Designing an antibody against a Symmachiella carbon storage regulator

The surface covered by this binder took in the target's N-terminal strand, several strands from later in the chain and the neighbouring loops, a mix of nonpolar and charged side chains. The target was the carbon storage regulator of Symmachiella, or possibly one domain of it, and the binder was an antibody Fv. All structures and outcomes here were computed, and none was measured.

Target sequence: MLVLTREVGQKVMFNGDIAATVSVIGRDFCDVNISHRDGRPISNVTLRIGMSRQELAHGVWGHLVRLTAQEKAHFAFEIPEGVTFAREA

Starting binder: VH: EVQLLESGGGLVQPGGSLRLSCAASGFTVDDYSMSWVRQAPGKGLEWVSTIIANSNLTYDAESVKGRFTISRDNSKNTLYLQMNSLRAEDTAVYYCAKYDEVQIGDEIIPYLAPWGQGTLVTVSS VL: QSALTQPRSVSGSPGQSVTISCTGTRSYFENINNISWYQQHPGKAPKVIIYDVSRRPSGVPDRFSGSKSGNTASLTISGLQAEDEADYYCSALVNFKELFGGGTKVTVL

The predicted pose of the binder on its target:
Amino acid sequence: MLVLTREVGQKVMFNGDIAATVSVIGRDFCDVNISHRDGRPISNVTLRIGMSRQELAHGVWGHLVRLTAQEKAHFAFEIPEGVTFAREA
Amino acid sequence: EVQLLESGGGLVQPGGSLRLSCAASGFTVDDYSMSWVRQAPGKGLEWVSTIIANSNLTYDAESVKGRFTISRDNSKNTLYLQMNSLRAEDTAVYYCAKYDEVQIGDEIIPYLAPWGQGTLVTVSS
Amino acid sequence: QSALTQPRSVSGSPGQSVTISCTGTRSYFENINNISWYQQHPGKAPKVIIYDVSRRPSGVPDRFSGSKSGNTASLTISGLQAEDEADYYCSALVNFKELFGGGTKVTVL
């Protein structure tokens, strides 16, 4: 399990090519843009406090654990065996 | 001071049911992920179930999936483990534990602290 | 069978060092840093002594140290004392699931 804090515009990378970028932080939700490394869009995923985890890509699941007063989101990730995971500022 | 106090253990026949409680003080049970961990007599620690902070997300060990249900009641600040279809191999001391969290940079590092004292469940005919 | 392999027991004399290994049976363990060590005295609840591979919670003596190399995490107890006689469990937190090692009994001679 990996739990990271992310702000709008910050991202994580899967398998070196798939980016999950925080696009909106709301009162009880976050929107996450899923794209290729080069920016080509794939999908958008909404994560909500109190709701089930959502698949982001390739069996990687994300869960919104907490939102802070400084508009930081705490994300927990489930990463299947064989998927590389890296964060970018 | 953060404290956890388990109760509800006892002797039960195979196929029976039991509900364990874990009364918490010093924190709000909804704010942290929490787990049940068991230890059969003379054996090692075995993870049983976890409920995730600020959610209804739960994860169960394969050995208890479909039979045990972790839950909490925020109004009583109490964690529960509902155990159904009990088997002899479920005999153990059951501990509740809280995930403590330490932020280091952009990571939230979890570990189990504190643990309760445990409550004994004995499943035998 | 445990996903994490520990020796059944280790022993040392007072003042010596002992090291407990914790080896993952799958290659993914090389990439996991949510590694903790728990001490358990007889009849007592476990207590965390190391988290995040090598960090000590407040109140844990600095004679306890942790490390990880490749597929093996290690707990070292230097300056062994009588009260260090206990069972020690490594654990890995993988996708919200705790994987405990089988435990190691430390005996102080």
């Amino acid at each position: 399990m990996l739990v990271l804090t992310r702000e709008v515009g910050q991202k994580v990378m899967f398998n070196g090519d798939i980016a999950a970028t925080v696009s909106v932080i709301g009162r009880d939700f976050c929107d996450v843009n899923i794209s290729h490394r080069d920016g080509r869009p794939i999908s958008n995923v909404t994560l909500r406090i109190g709701m089930s985890r959502q698949e982001l890509a390739h069996g990687v699941w994300g869960h919104l654990v907490r939102l802070t007063a400084q508009e930081k989101a705490h994300f927990a990730f489930e990463i299947p065996e064989g998927v590389t995971f890296a964060r970018e500022a | 001071e953060v404290q956890l106090l388990e109760s509800g253990g006892g002797l039960v026949q195979p196929g029976g049911s039991l509900r364990l409680s874990c009364a918490a003080s010093g924190f709000t049970v909804d704010d942290y992920s929490m787990s049940w961990v068991r230890q059969a007599p003379g054996k090692g620690l075995e993870w049983v179930s976890t409920i995730i902070a600020n959610s209804n997300l739960t994860y169960d060990a394969e050995s208890v999936k479909g039979r045990f249900t972790i839950s909490r009641d925020n109004s009583k600040n109490t964690l529960y483990l509902q155990m159904n279809s009990l088997r002899a191999e479920d005999t153990a001391v059951y501990y509740c534990a809280k995930y403590d969290e330490v932020q280091i940079g952009d990571e939230i590092i979890p570990y189990l602290a504190p643990w309760g004292q445990g409550t004994l469940v004995t499943v035998s005919s | 069978q445990s996903a994490l392999t520990q020796p059944r027991s280790v022993s040392g004399s007072p003042g010596q060092s002992v090291t407990i290994s914790c080896t993952g049976t799958r290659s993914y363990f090389e990439n996991i840093n949510n590694i903790s060590w728990y001490q358990q005295h007889p009849g007592k609840a476990p207590k965390v002594i190391i988290y995040d591979v090598s960090r000590r919670p407040s109140g844990v003596p600095d004679r306890f140290s942790g490390s990880k190399s490749g597929n093996t995490a290690s707990l070292t107890i230097s300056g062994l004392q009588a009260e260090d006689e206990a069972d020690y469990y490594c654990s890995a937190l993988v996708n919200f699931k705790e994987l405990f090692g089988g435990g190691t009994k430390v005996t102080v001679l």

Heavy-chain residues carry the prefix H:, light-chain residues carry L:, and target residues have no prefix. Numbering runs sequentially along each chain. Each round changed the incumbent, meaning the best design so far, and was compared with it.

1. H:D106G changed a CDR-H3 aspartate that formed salt bridges with R6 and R87 and a backbone hydrogen bond with T5. The predicted result was a large loss in affinity. No reliable pose emerged. Glycine probably both removed the arginines' charge partner and loosened the backbone beside T5.

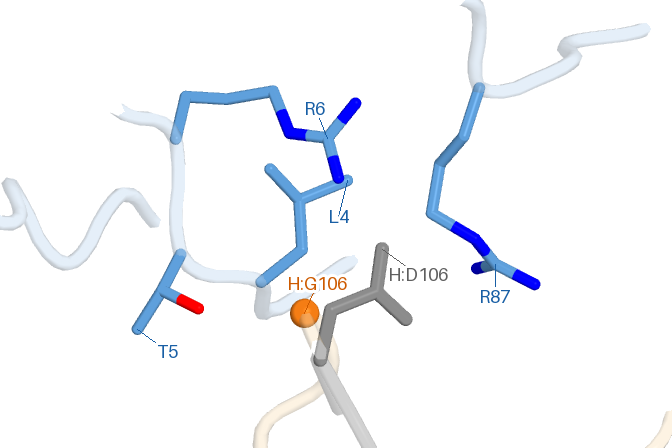
H:D106G near T5, R6 and R87, with the old side chain gray, the new one orange and target residues blue. Only one of the repeated predictions is pictured each time, with dashes for its possible hydrogen bonds; only those that persist from model to model count as bonds in the text.

2. L:F96L replaced a CDR-L3 phenylalanine that rested against M1, A76 and E78. Predicted binding got much worse, and the binder could not be placed with confidence. Leucine is also hydrophobic, so the site may have needed the ring's size and flat face.

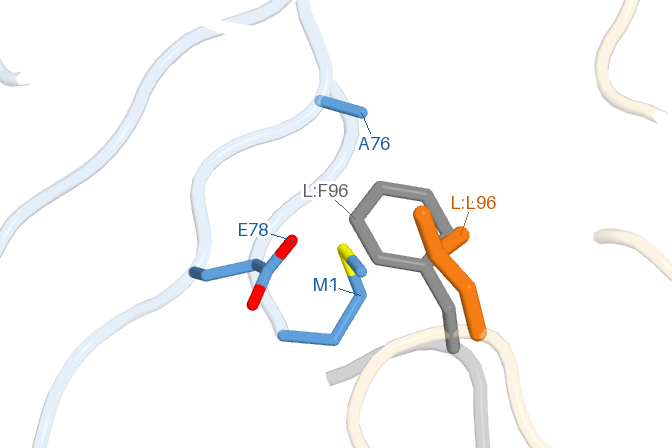
L:F96L beside M1, A76 and E78.

3. H:Y59S and L:F96L came together, replacing a CDR-H2 tyrosine that hydrogen-bonded to and leaned on E78, and the ring that touched M1, A76 and E78. In simulations, the variant bound far less favorably than the incumbent. Its pose was uncertain. Since L:F96L alone had been so damaging, the serine's effect could not be read.

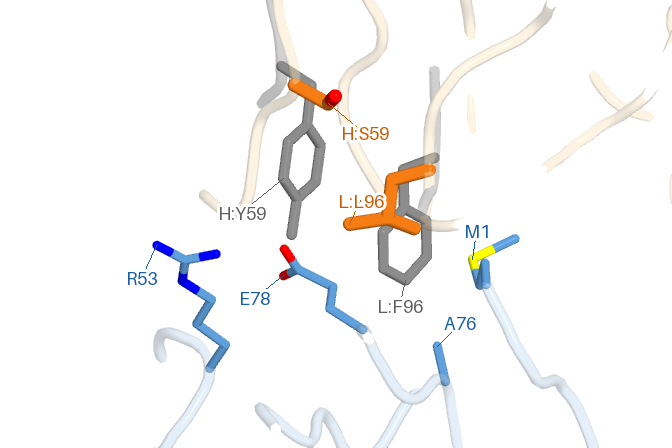
H:Y59S and L:F96L with M1, R53, A76 and E78.

4. H:P110L changed a CDR-H3 proline that had no lasting contact with the target. I'd call it a big predicted winner, and it became the incumbent. The leucine only grazed M1 and V3, but H:Q103 gained a hydrogen bond to T5, and L:F96 reached H63. Removing proline's backbone constraint may have let the loop settle better.

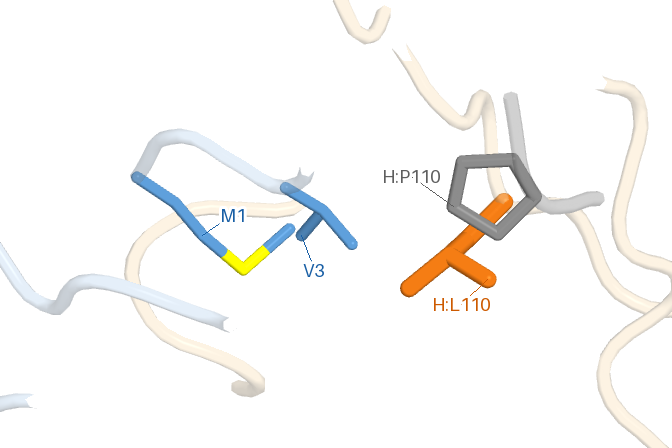
H:P110L near M1 and V3.

5. H:D30Y changed a CDR-H1 aspartate that made no consistent target contact. As modeled, it impaired binding. The tyrosine brushed G50 and H:E107 reached L2, while the H:Q103 bond to T5 and the L:F96 contact with H63 disappeared. The bulky ring may have shifted the binder while adding little itself.

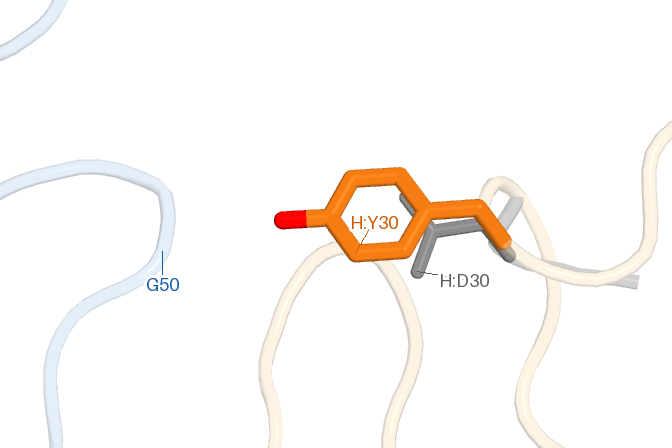
H:D30Y near G50.

6. H:I108N replaced a CDR-H3 isoleucine that paired backbones with V3 and nestled against V3 and H74. Here the computed binding worsened sharply. No dependable arrangement of the complex was found. A polar amide was probably a poor match for the nonpolar surface of V3.

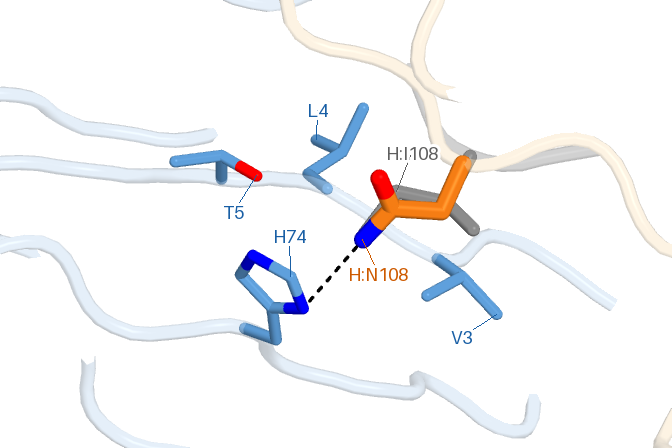
H:I108N with V3, L4, T5 and H74.

7. H:I108M replaced the same isoleucine, with its contacts to V3 and H74. My read of the prediction was a large loss in affinity. Yet methionine kept the backbone bond and both packing partners, and H:E107 reached L2, so the contacts did not explain it. Both replacements lacked isoleucine's β-branch, which may have held this segment in a strand-like shape.

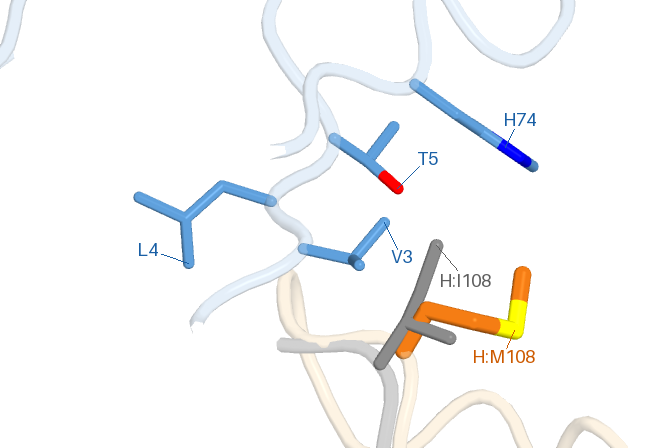
H:I108M with V3, L4, T5 and H74.

8. H:E101S changed the CDR-H3 glutamate that formed a salt bridge with R66. Binding was predicted to get much worse, and the model settled on no clear pose. Short, neutral serine presumably left R66 without its counter-charge.

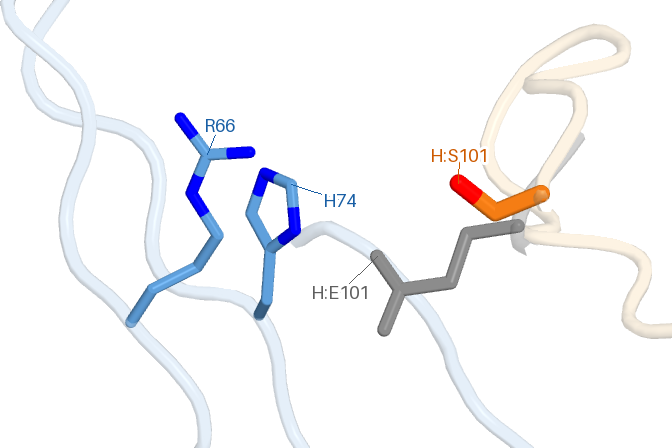
H:E101S near R66 and H74.

9. L:N95G changed a CDR-L3 asparagine that hydrogen-bonded to the backbone of M1 and I79 and lay against M1 and E78. The simulated variant bound far less favorably than the incumbent. Its placement was unreliable, probably because glycine had no amide to bridge these two stretches of the target.

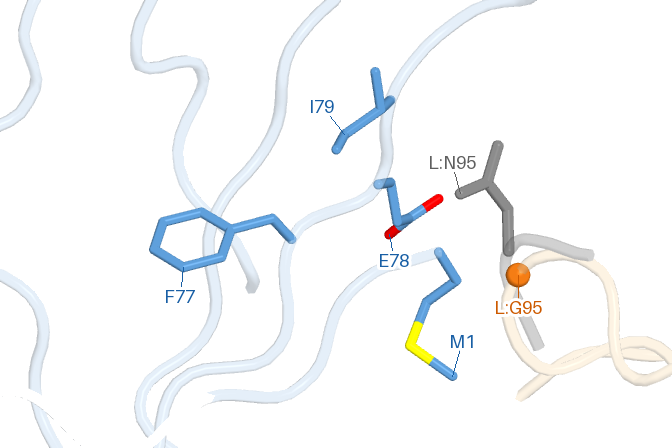
L:N95G with M1, F77, E78 and I79.

10. L:N34Y and L:K97H changed a CDR-L1 asparagine that by now only skimmed M1 and a CDR-L3 lysine with no persistent target contact. I'd call the pair a predicted winner, and both changes were carried forward. The tyrosine covered M1 and V3 and hydrogen-bonded to the V3 backbone, while the histidine stayed clear of the target and L:F96 lost H63. A ring with a hydroxyl plausibly suited this exposed strand, but neither change was tested alone.

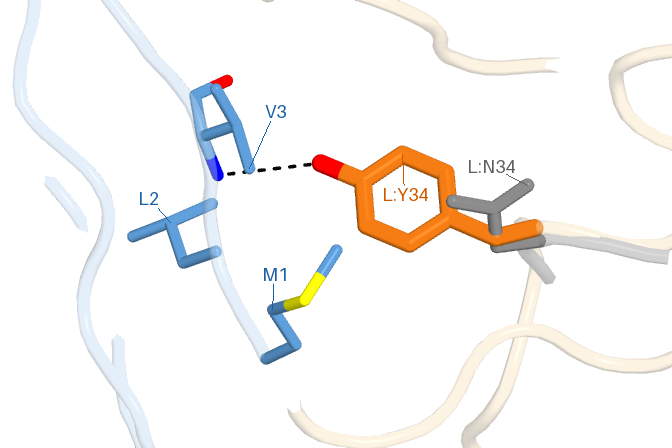
L:N34Y beside M1, L2 and V3.

11. H:E107M replaced a CDR-H3 glutamate that formed a salt bridge with R87. In the model it enhanced binding, and it joined the incumbent. Methionine lay against L2 and R87. A nonpolar side chain may have suited arginine's long hydrocarbon stem, while neighbouring H:D106 still answered the charge.

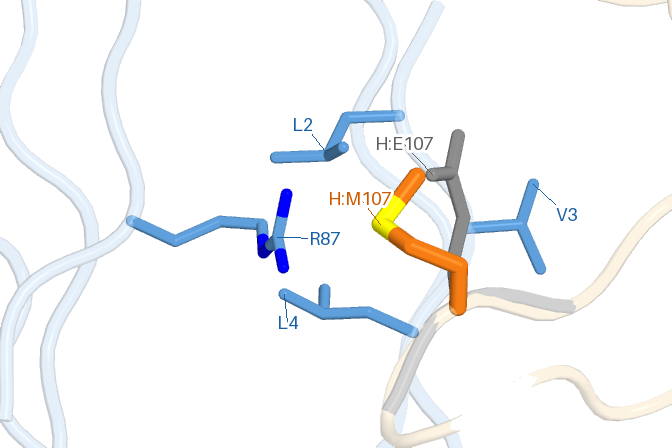
H:E107M with L2, V3, L4 and R87.

12. H:D31N changed a CDR-H1 aspartate whose backbone hydrogen-bonded to R66. Predicted binding held about level, and the incumbent stayed. Asparagine kept the bond, which probably had little need of the side chain's charge.

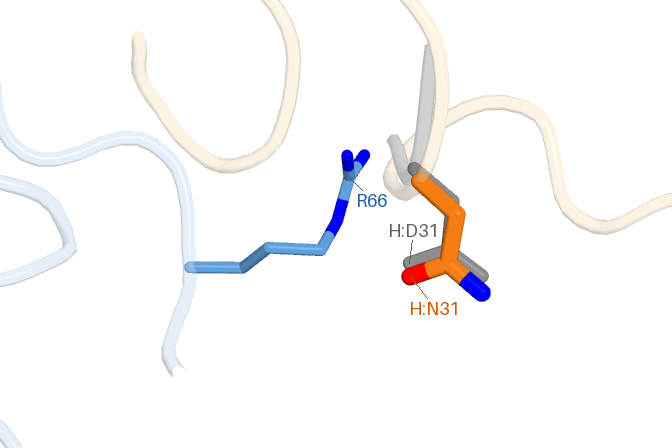
H:D31N beside R66.

13. H:M107I replaced the methionine lying against L2 and R87. My read of the prediction was no real difference, so methionine remained. Isoleucine touched R87 but not L2. This suggested that the gain in round 11 owed more to nonpolar character beside R87 than to reaching L2.

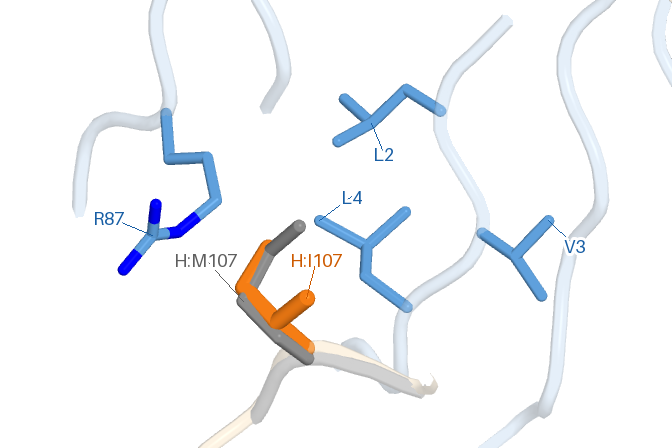
H:M107I with L2, V3, L4 and R87.

14. H:Y59V and L:N95R replaced the tyrosine hydrogen-bonded to E78 and the asparagine that touched E78 and bonded to the M1 and I79 backbone. Computed binding got much worse. Valine made no stable contact, and arginine kept E78 and I79 but lost the bond to M1, gaining no salt bridge. Either loss could have been responsible.

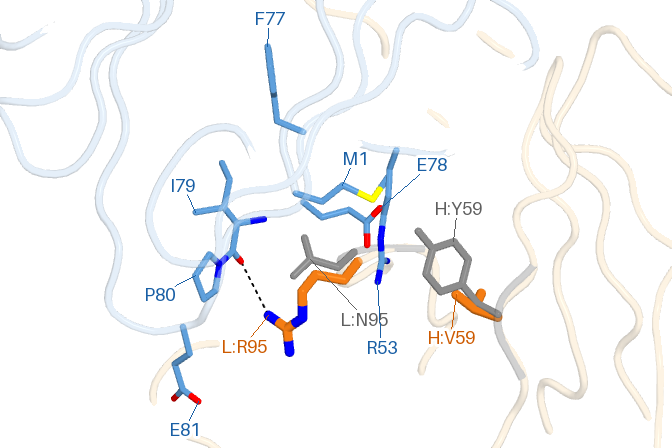
H:Y59V and L:N95R with M1, R53, E78 and I79.

15. L:Y28E changed a CDR-L1 tyrosine that leaned on E81. In simulations, the variant bound about as favorably as the incumbent, and it was not kept. Glutamate still touched E81 despite their like charges, and H:L57 gained contact with S52. Water may have screened the repulsion at this target loop.

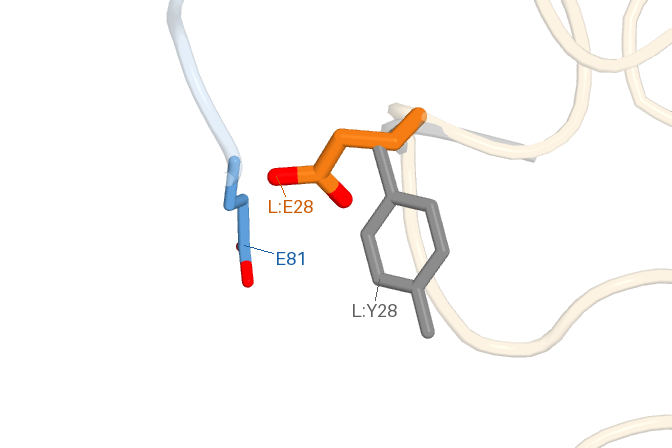
L:Y28E beside E81.

16. H:D106G and L:Y34H replaced the aspartate engaging T5, R6 and R87 and the tyrosine engaging M1 and V3. I'd call the pair a heavy predicted loser. No trustworthy pose was obtained. H:D106G alone had been very costly in round 1, so little could be learned about the histidine.

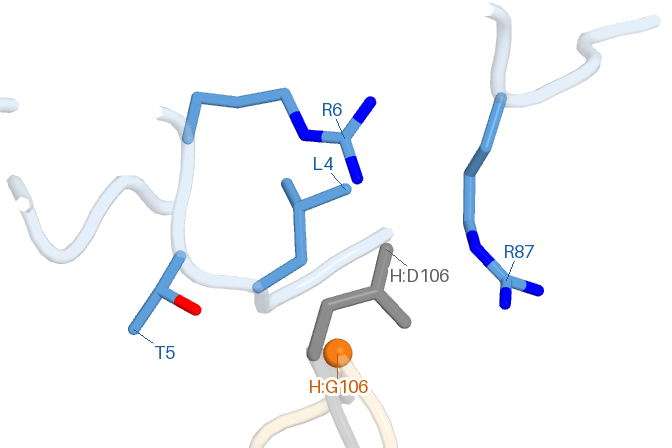
H:D106G with T5, R6 and R87, the variant laid onto the earlier design's pose.

17. L:F96A replaced the ring that rested against M1, A76 and E78. As modeled, it severely impaired binding. Alanine scarcely reached M1, and although H:I52 gained contact there, L:L93 lost it, H:I108 left H74, and H:Q103 lost its bond to T5. Together with round 2, this suggested that the full ring helped seat the wider interface.

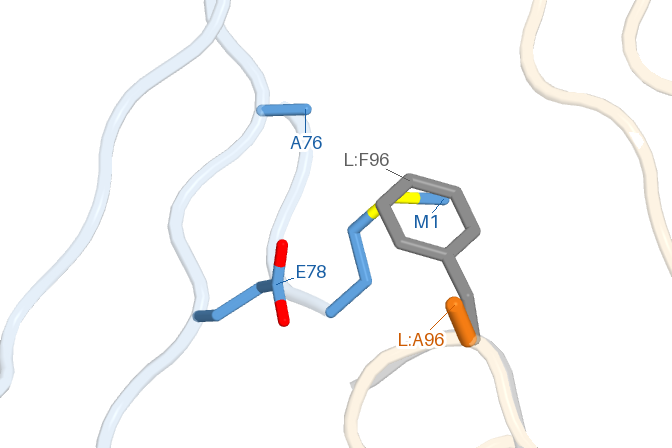
L:F96A beside M1, A76 and E78.

The best design was the incumbent from round 11, carrying H:P110L, H:E107M, L:N34Y and L:K97H. It was predicted to bind far better than the start, with a confidently modeled interface.

Final binder: VH: EVQLLESGGGLVQPGGSLRLSCAASGFTVDDYSMSWVRQAPGKGLEWVSTIIANSNLTYDAESVKGRFTISRDNSKNTLYLQMNSLRAEDTAVYYCAKYDEVQIGDMIILYLAPWGQGTLVTVSS VL: QSALTQPRSVSGSPGQSVTISCTGTRSYFENINYISWYQQHPGKAPKVIIYDVSRRPSGVPDRFSGSKSGNTASLTISGLQAEDEADYYCSALVNFHELFGGGTKVTVL

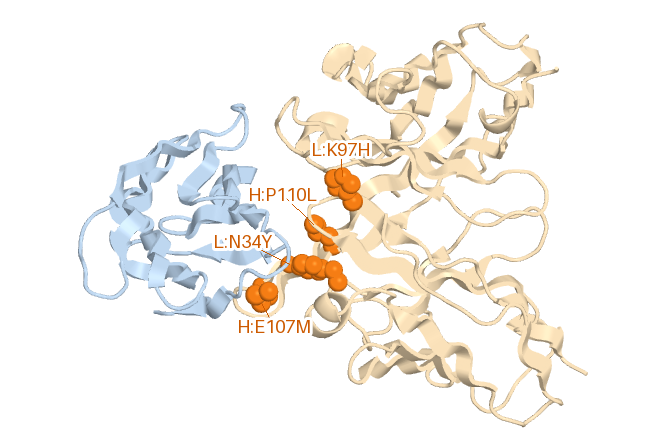
The final complex, with the target pale blue, the binder pale orange and side chains that differ from the start as orange spheres.

What did this target want? The predictions favored CDR-H3 pairing with the backbone of V3 and T5, with isoleucine at H:108 against V3 and H74. They favored acids at H:106, facing R6 and R87, and at H:101, facing R66. At H:107, however, methionine beat glutamate and isoleucine did about as well, so not every salt bridge was worth keeping. Leucine was preferred to proline at H:110.

Around M1 and E78, the predictions favored phenylalanine at L:96 and a backbone-bonding asparagine at L:95. Tyrosines at L:34 and H:59 also featured in the best design, though neither was tested in isolation. H:31 tolerated asparagine and L:28 tolerated glutamate. The changes to avoid were removing the acids at H:101 or H:106, shrinking L:95 or L:96, putting tyrosine at H:30, and assuming that any hydrophobic side chain could stand in at H:108 or L:96.